# Recognition of a basic helix and a neighbouring strand in secreted frizzled-related protein 2

An arginine, approached by both chains of an antibody Fv, distinguished this site on the NTR domain of mouse secreted frizzled-related protein 2. It projected from a helical stretch rich in positive charge, beside a strand bearing nonpolar and aromatic side chains.

Target sequence: CEACKTKNEDDNDIMETLCKNDFALKIKVKEITYINRDTKIILETKSKTIYKLNGVSERDLKKSVLWLKDSLQCTCEEMNDINAPYLVMGQKQGGELVITSVKRWQKGQREFKRISRSIRKLQC

Starting Fv: VH: EVQLVQSGAEVKKPGESLKISCKGSGYTFTDYEMGWVRQMPGKGLEWMGYIYAGESDIRYSEKFKVQVTISADKSISTAYLQWSSLKASDTAMYYCARLDFISPFTLIMDVWGQGTLVTVSS VL: DIVMTQTPLSLSVTPGQPASISCRSSQSLQRGIIYNLLHWYLQKPGQSPQLLIYEASNRFSGVPDRFSGSGSGTDFTLKISRVEAEDVGVYYCMQDKGIPFTFGQGTKVEIK

All structures and binding outcomes described here were computed, and none was measured. Numbering is sequential along each chain, and residues without a heavy-chain or light-chain label belong to the target.

At the start, that arginine, Arg120, formed a salt bridge with light-chain Asp96 and lay against heavy-chain Phe101 and Leu107. Heavy-chain Asp31, Asp100, Glu33 and Glu55 paired with Arg110, Lys113, Arg117 and Lys121, respectively, while heavy-chain Pro104 reached the strand.

## Step 1: Phenylalanine and glycine in place of heavy-chain Tyr52 and Leu99, valine in place of light-chain Gly32

Modelling these changes suggested better binding than the starting design offered. The valine gave a previously unengaged CDR-L1 position a nonpolar surface against Ile50, Lys52 and Leu53. The phenylalanine rested on Arg117 as tyrosine had, and heavy-chain position 99 still made no lasting contact. Fuller coverage of the strand plausibly helped, although no change was tested alone. This variant became the current lead.

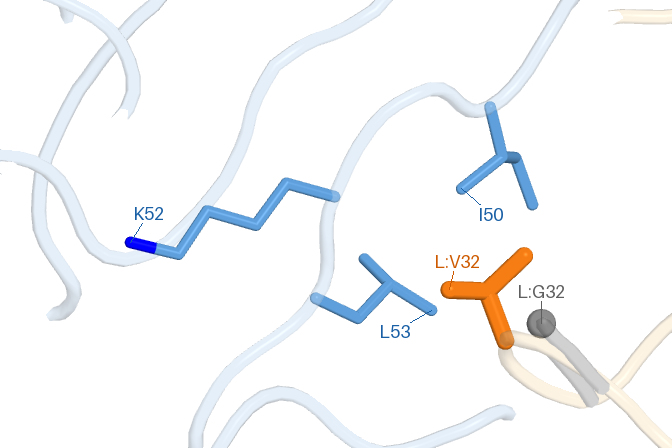
Valine (orange, new) in place of light-chain Gly32 (gray, old), with target Ile50, Lys52 and Leu53 (blue). Throughout, dashed lines are the polar contacts of just the one model drawn; the description keeps to bonds found in a majority of the models.

## Step 2: Tyrosine and aspartate in place of heavy-chain Phe52 and Ser103

For this variant, the predicted interface was weaker, and the current lead stood. The tyrosine preserved packing on Arg117. In CDR-H3, the aspartate only grazed Thr49, Phe112 and Ser116, while heavy-chain Phe101 lost its packing against Lys113, Ser116 and Arg117. A carboxylate without a charged partner may have unsettled the loop.

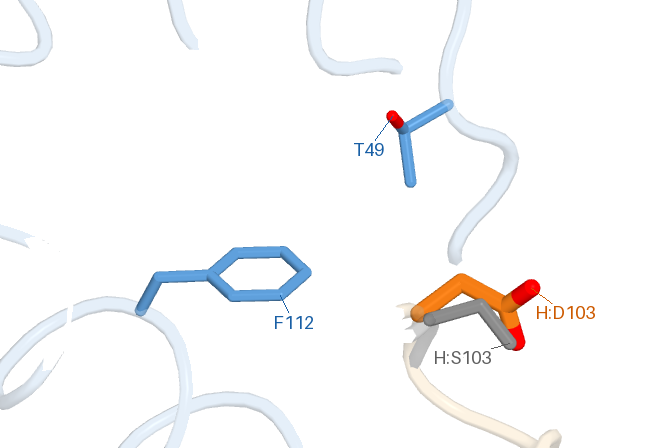
Aspartate in place of heavy-chain Ser103, with target Thr49 and Phe112.

## Step 3: Arginine in place of light-chain Lys97

The binder bearing this arginine was predicted to engage the target about as tightly as the current lead. The CDR-L3 lysine had no steady partner, and its equally charged replacement merely brushed Arg120. The change was not kept.

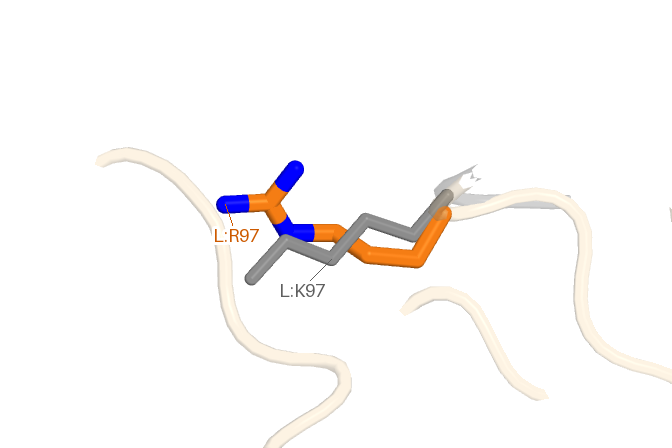
Arginine in place of light-chain Lys97, with no target residue near enough to show.

## Step 4: Glycine in place of heavy-chain Ser103

Calculations on the glycine variant suggested better binding. Serine had only skimmed Phe112 and Ser116, whereas glycine formed a backbone hydrogen bond to Ser116. Lacking a side chain, it may have let CDR-H3 turn more comfortably against the helix. The change entered the current lead.

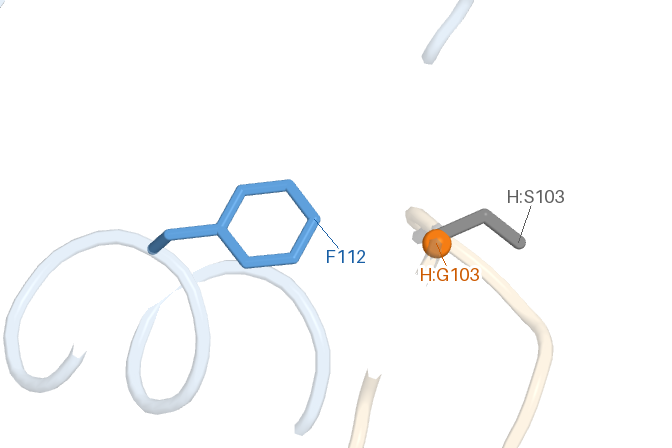
Glycine in place of heavy-chain Ser103, with target Phe112.

## Step 5: Methionine and phenylalanine in place of light-chain Val32 and Tyr35

For this pair, predicted binding was far worse, and neither change was retained. The valine had covered the strand, and the tyrosine had packed against Ile50 and hydrogen-bonded to its backbone. Phenylalanine lacks the hydroxyl and methionine is longer than valine, so either could have spoiled the fit. No reliable bound arrangement emerged to test those explanations.

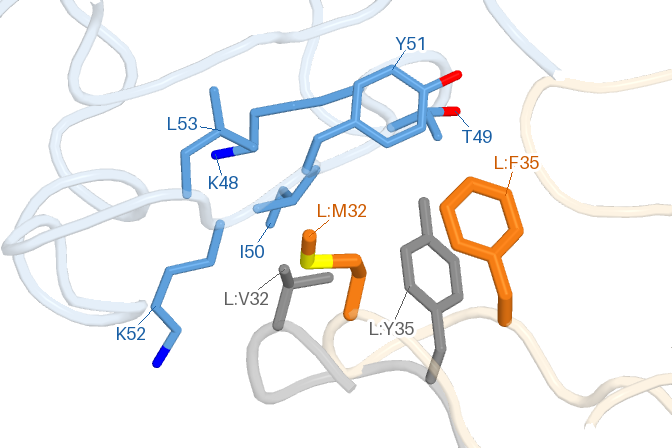
Methionine and phenylalanine in place of light-chain Val32 and Tyr35, with target Lys48 through Leu53.

## Step 6: Glycine and valine in place of light-chain Ile33 and Ile34

The binder bearing these smaller residues was predicted to hold the target more tightly, and it became the current lead. Glycine gave up the isoleucine's contacts with Leu53, Ser57 and Glu58, while the new valine stayed on Ile50. Light-chain Val32 also lost its packing against Leu53. The contacts therefore did not explain the gain.

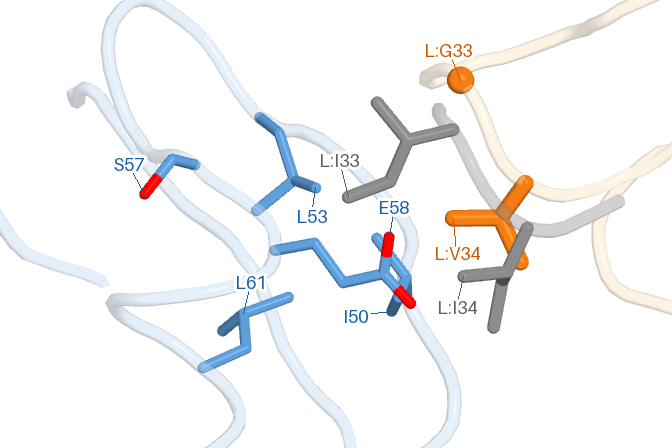
Glycine and valine in place of light-chain Ile33 and Ile34, with target Ile50, Leu53, Ser57, Glu58 and Leu61.

## Step 7: Tyrosine in place of heavy-chain Asp31

Modelling the tyrosine suggested essentially unchanged binding. This CDR-H1 position exchanged a salt bridge to Arg110 for packing and a hydrogen bond, and its backbone bonded to Arg117. Heavy-chain Tyr32 lost its bond to Lys113. Gains and losses apparently balanced, and the aspartate stayed.

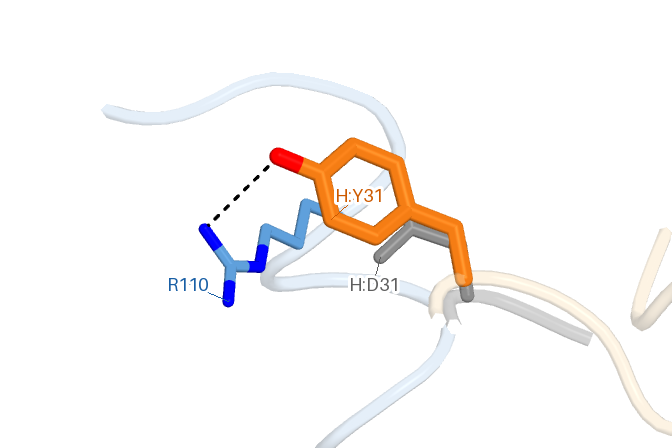
Tyrosine in place of heavy-chain Asp31, with target Arg110.

## Step 8: Alanine and leucine in place of heavy-chain Gly54 and Ile102, glutamine in place of light-chain Gly98

For this variant, the modelled interface bound much as before, leaving the current lead in place. Leucine touched Phe112 as lightly as isoleucine had, and the other positions remained unengaged. The bond from heavy-chain Gly103 to Ser116 disappeared without evident cost, suggesting that it was not the whole reason for that glycine's benefit.

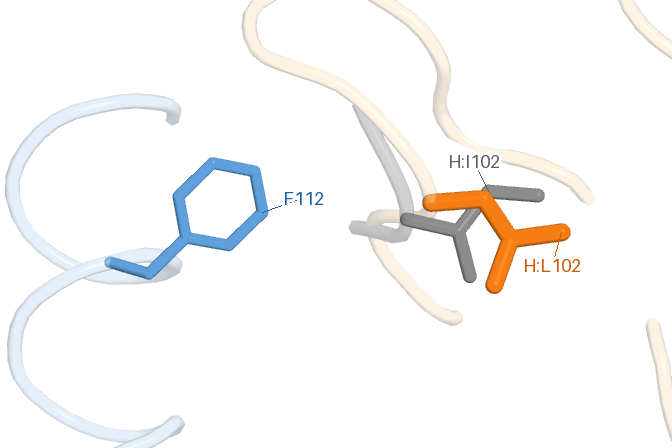
Leucine in place of heavy-chain Ile102, with target Phe112.

## Step 9: Glutamate and serine in place of heavy-chain Phe52 and Pro104

The binder bearing these polar residues was predicted to engage far less tightly and was discarded. Glutamate traded packing on Arg117 for a salt bridge to Lys121. Serine kept contact with Tyr51 and bonded to the Ile50 backbone, but lost proline's packing on Thr49 and backbone bond to Ser116. The new polar contacts seemingly could not replace the fit of the rings.

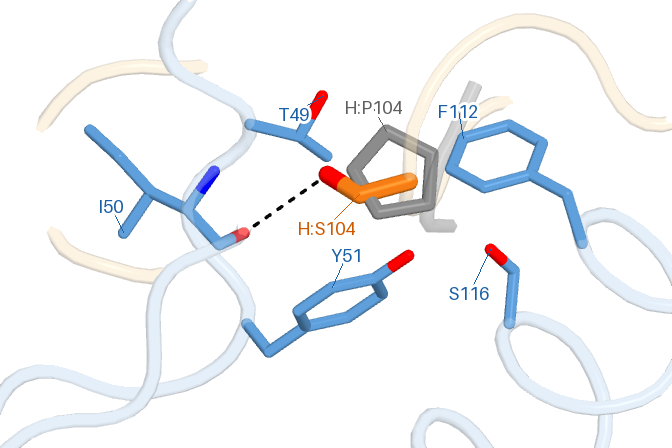
Serine in place of heavy-chain Pro104, with target Thr49, Ile50, Tyr51, Phe112 and Ser116.

## Step 10: Phenylalanine in place of light-chain Val34

Calculations on the phenylalanine variant suggested little difference in binding, so valine remained. Either side chain lay against Ile50, which apparently accepted nonpolar partners of different sizes without rewarding extra bulk.

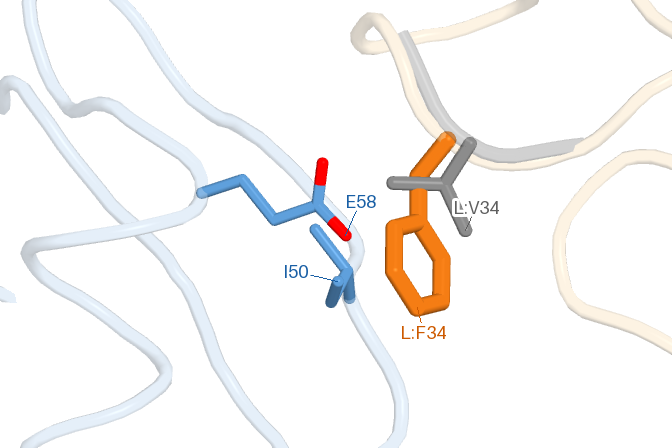
Phenylalanine in place of light-chain Val34, with target Ile50 and Glu58.

## Step 11: Glutamine in place of heavy-chain Phe105, glutamate and tyrosine in place of light-chain Lys97 and Phe101

For this combination, the computed interface bound worse, and the current lead was unaltered. Glutamine still touched Ile119 but replaced packing on Tyr51 with a hydrogen bond to its backbone. The tyrosine bonded to Arg120, while the glutamate found no partner. Losing an aromatic ring between strand and helix may have outweighed the added bonds, though the changes were not separated.

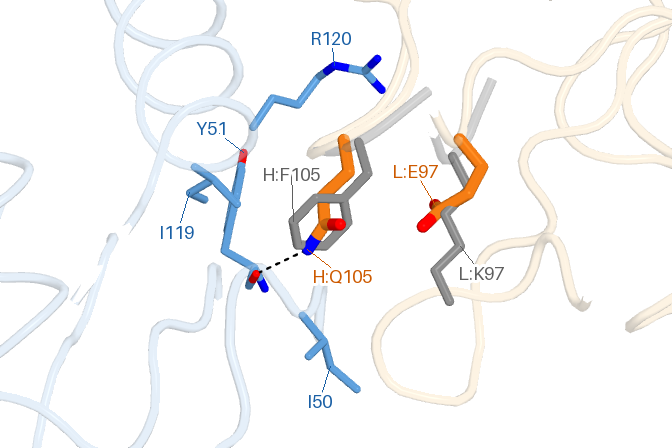
Glutamine in place of heavy-chain Phe105 and glutamate in place of light-chain Lys97, with target Ile50, Tyr51, Ile119 and Arg120.

## Step 12: Aspartate and glycine in place of heavy-chain Gly103 and Pro104, isoleucine in place of light-chain Val32

The binder bearing these changes was expected to bind far less tightly than the current lead and was set aside. The altered CDR-H3 positions lost their backbone bonds to Ser116 and their packing on Thr49 and Tyr51, leaving only glancing contact. Isoleucine preserved valine's contacts and added Tyr51, so the heavy-chain changes seemed the likelier cause.

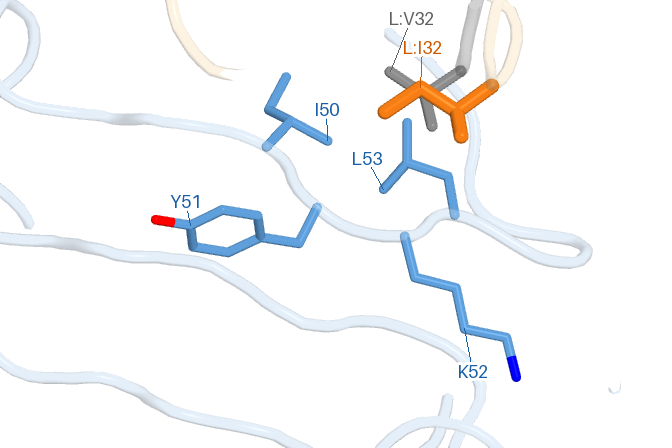
Isoleucine in place of light-chain Val32, with target Ile50 through Leu53.

## Step 13: Isoleucine and tyrosine in place of heavy-chain Gly103 and Thr106, lysine in place of light-chain Tyr35

Modelling this set suggested much poorer binding, and it was dropped. The glycine had bonded to Ser116, the threonine had brushed Arg120, and the light-chain tyrosine had held Ile50. Crowding in CDR-H3 or loss of the hold on Ile50 could have been responsible, but the complex was too uncertain to reveal new contacts.

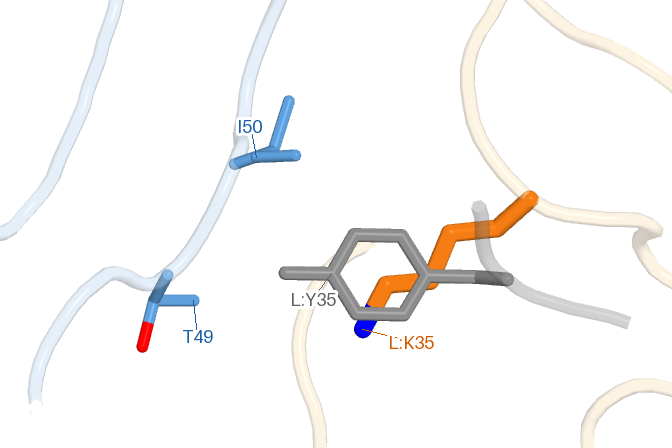
Lysine in place of light-chain Tyr35, with target Thr49 and Ile50.

## Step 14: Histidine in place of heavy-chain Tyr32, valine and tyrosine in place of light-chain Ile99 and Phe101

For this variant, predicted binding was about the same, and nothing was carried forward. Histidine lost the hydrogen bond to Lys113, the new CDR-L3 tyrosine gained one to Arg120, and valine, like isoleucine, had no steady target contact. The polar loss and gain may have offset each other.

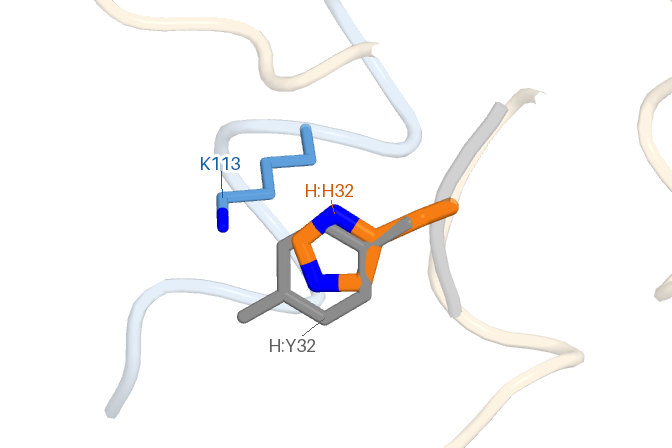
Histidine in place of heavy-chain Tyr32, with target Lys113.

## Step 15: Tryptophan and leucine in place of heavy-chain Tyr32 and Phe101

The binder bearing this pair was predicted to engage less tightly, so the current lead remained. Tryptophan did not reproduce tyrosine's hydrogen bond to Lys113. Leucine met the same helical residues as phenylalanine, but heavy-chain Gly103 and Pro104 lost their bonds to Ser116. Either the missing hydroxyl or a differently seated loop could have contributed.

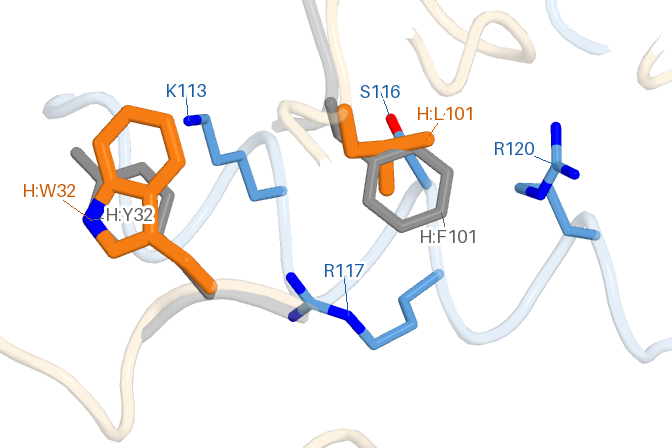
Tryptophan and leucine in place of heavy-chain Tyr32 and Phe101, with target Lys113, Ser116, Arg117 and Arg120.

## Step 16: Tyrosine and proline in place of heavy-chain Phe52 and Phe105

Calculations on these changes suggested far poorer binding, and neither was adopted. Tyrosine still lay on Arg117. The new proline packed along the helix at Ser116, Ile119 and Arg120, but neither it nor heavy-chain Pro104 retained packing on Tyr51. As with glutamine at this position, loss of aromatic contact with the strand was a plausible cause.

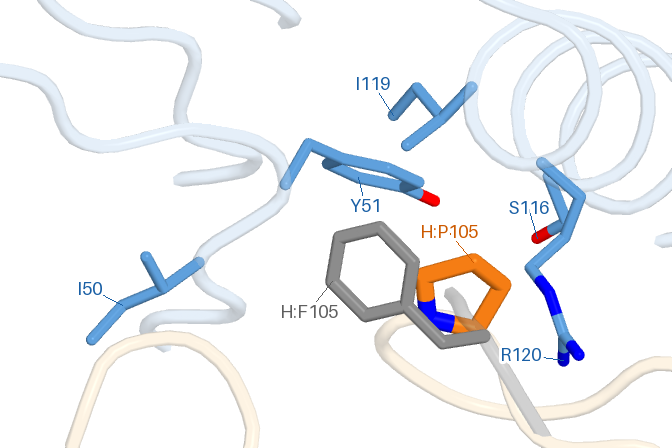
Proline in place of heavy-chain Phe105, with target Ile50, Tyr51, Ser116, Ile119 and Arg120.

## Step 17: Glutamate and glycine in place of heavy-chain Asp57 and Pro104

For this variant, the modelled interface was far weaker, and the current lead held. The longer CDR-H2 acid kept the salt bridge to Lys121 and also reached Arg117. Glycine, however, only skimmed the surface proline had occupied, and light-chain Val32 lost its packing on Ile50 and Lys52. Proline's rigid ring probably helped seat the binder, although it was never replaced alone.

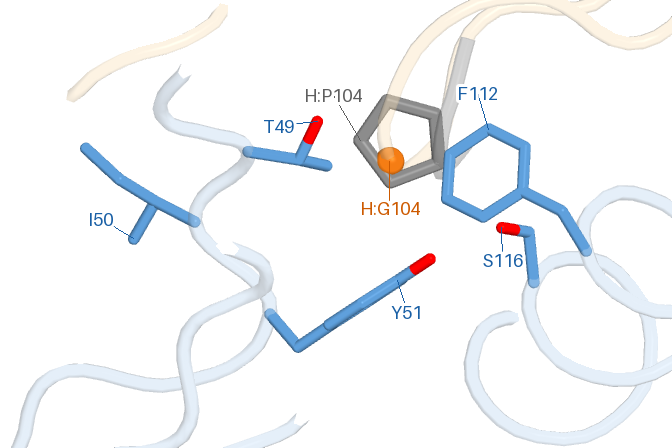
Glycine in place of heavy-chain Pro104, with target Thr49, Ile50, Tyr51, Phe112 and Ser116.

## Step 18: Arginine and alanine in place of heavy-chain Phe52 and Thr106

The binder bearing these changes was predicted to hold the target less tightly and was not kept. Arginine packed on Arg117 as phenylalanine had, but brought like charges together, and the salt bridge from heavy-chain Glu33 to Arg117 vanished. Alanine surrendered only a faint contact with Arg120, making repulsion the likelier explanation.

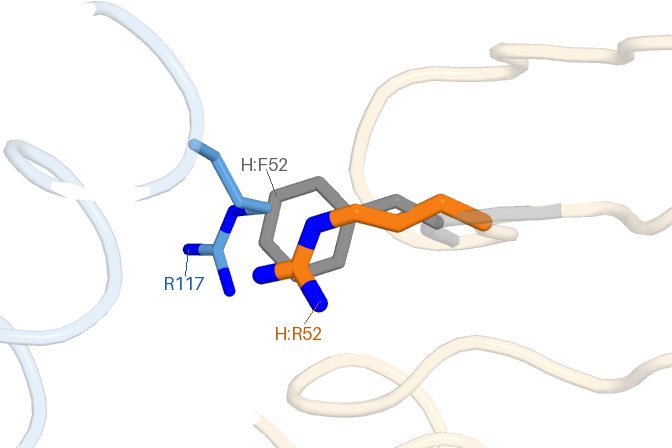
Arginine in place of heavy-chain Phe52, with target Arg117.

## The resulting design

The best design was the one reached in step 6. It carried heavy-chain Phe52, Gly99 and Gly103 with light-chain Val32, Gly33 and Val34. Its predicted binding was far better than that of the start, although confidence in the modelled interface was moderate.

Final Fv: VH: EVQLVQSGAEVKKPGESLKISCKGSGYTFTDYEMGWVRQMPGKGLEWMGYIFAGESDIRYSEKFKVQVTISADKSISTAYLQWSSLKASDTAMYYCARGDFIGPFTLIMDVWGQGTLVTVSS VL: DIVMTQTPLSLSVTPGQPASISCRSSQSLQRVGVYNLLHWYLQKPGQSPQLLIYEASNRFSGVPDRFSGSGSGTDFTLKISRVEAEDVGVYYCMQDKGIPFTFGQGTKVEIK

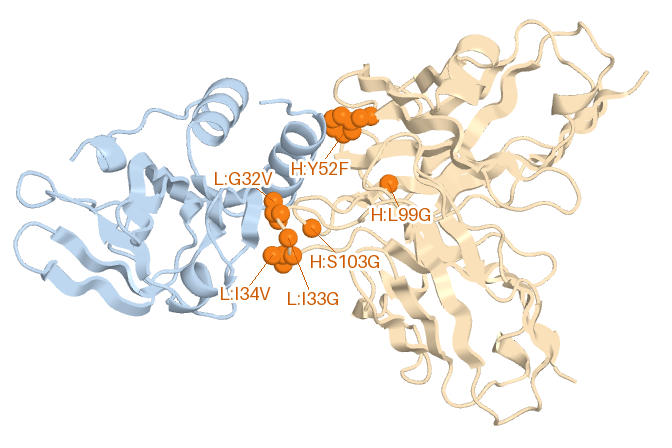
The whole final complex, with the target pale blue, the binder pale orange and side chains that differ from the start as orange spheres.

## What the target asked of a binder

Along the helix, the predictions favored a design that met positive charges with acids: heavy-chain Asp31, Asp100, Glu33 and Asp57 opposite Arg110, Lys113, Arg117 and Lys121, and light-chain Asp96 opposite Arg120. Tyrosine served about equally well opposite Arg110. Heavy-chain Phe52 and Phe101 supplied uncharged, flat surfaces against the long basic side chains.

Between helix and strand, the predictions favored glycine at heavy-chain position 103, proline at 104 and an aromatic ring at 105, spanning Tyr51 and Ile119. On the strand, they favored compact nonpolar packing from light-chain Val32 and Val34, with glycine between them, and the ring and hydrogen bond of light-chain Tyr35 at Ile50.

The changes to avoid, all inferred from combined variants, were positive charge beside Arg117, bulk or charge at heavy-chain position 103, and removal of heavy-chain Pro104, heavy-chain Phe105 or light-chain Tyr35. Where CDR-H3 lost its packing against the strand, extra salt bridges and hydrogen bonds did not restore predicted binding.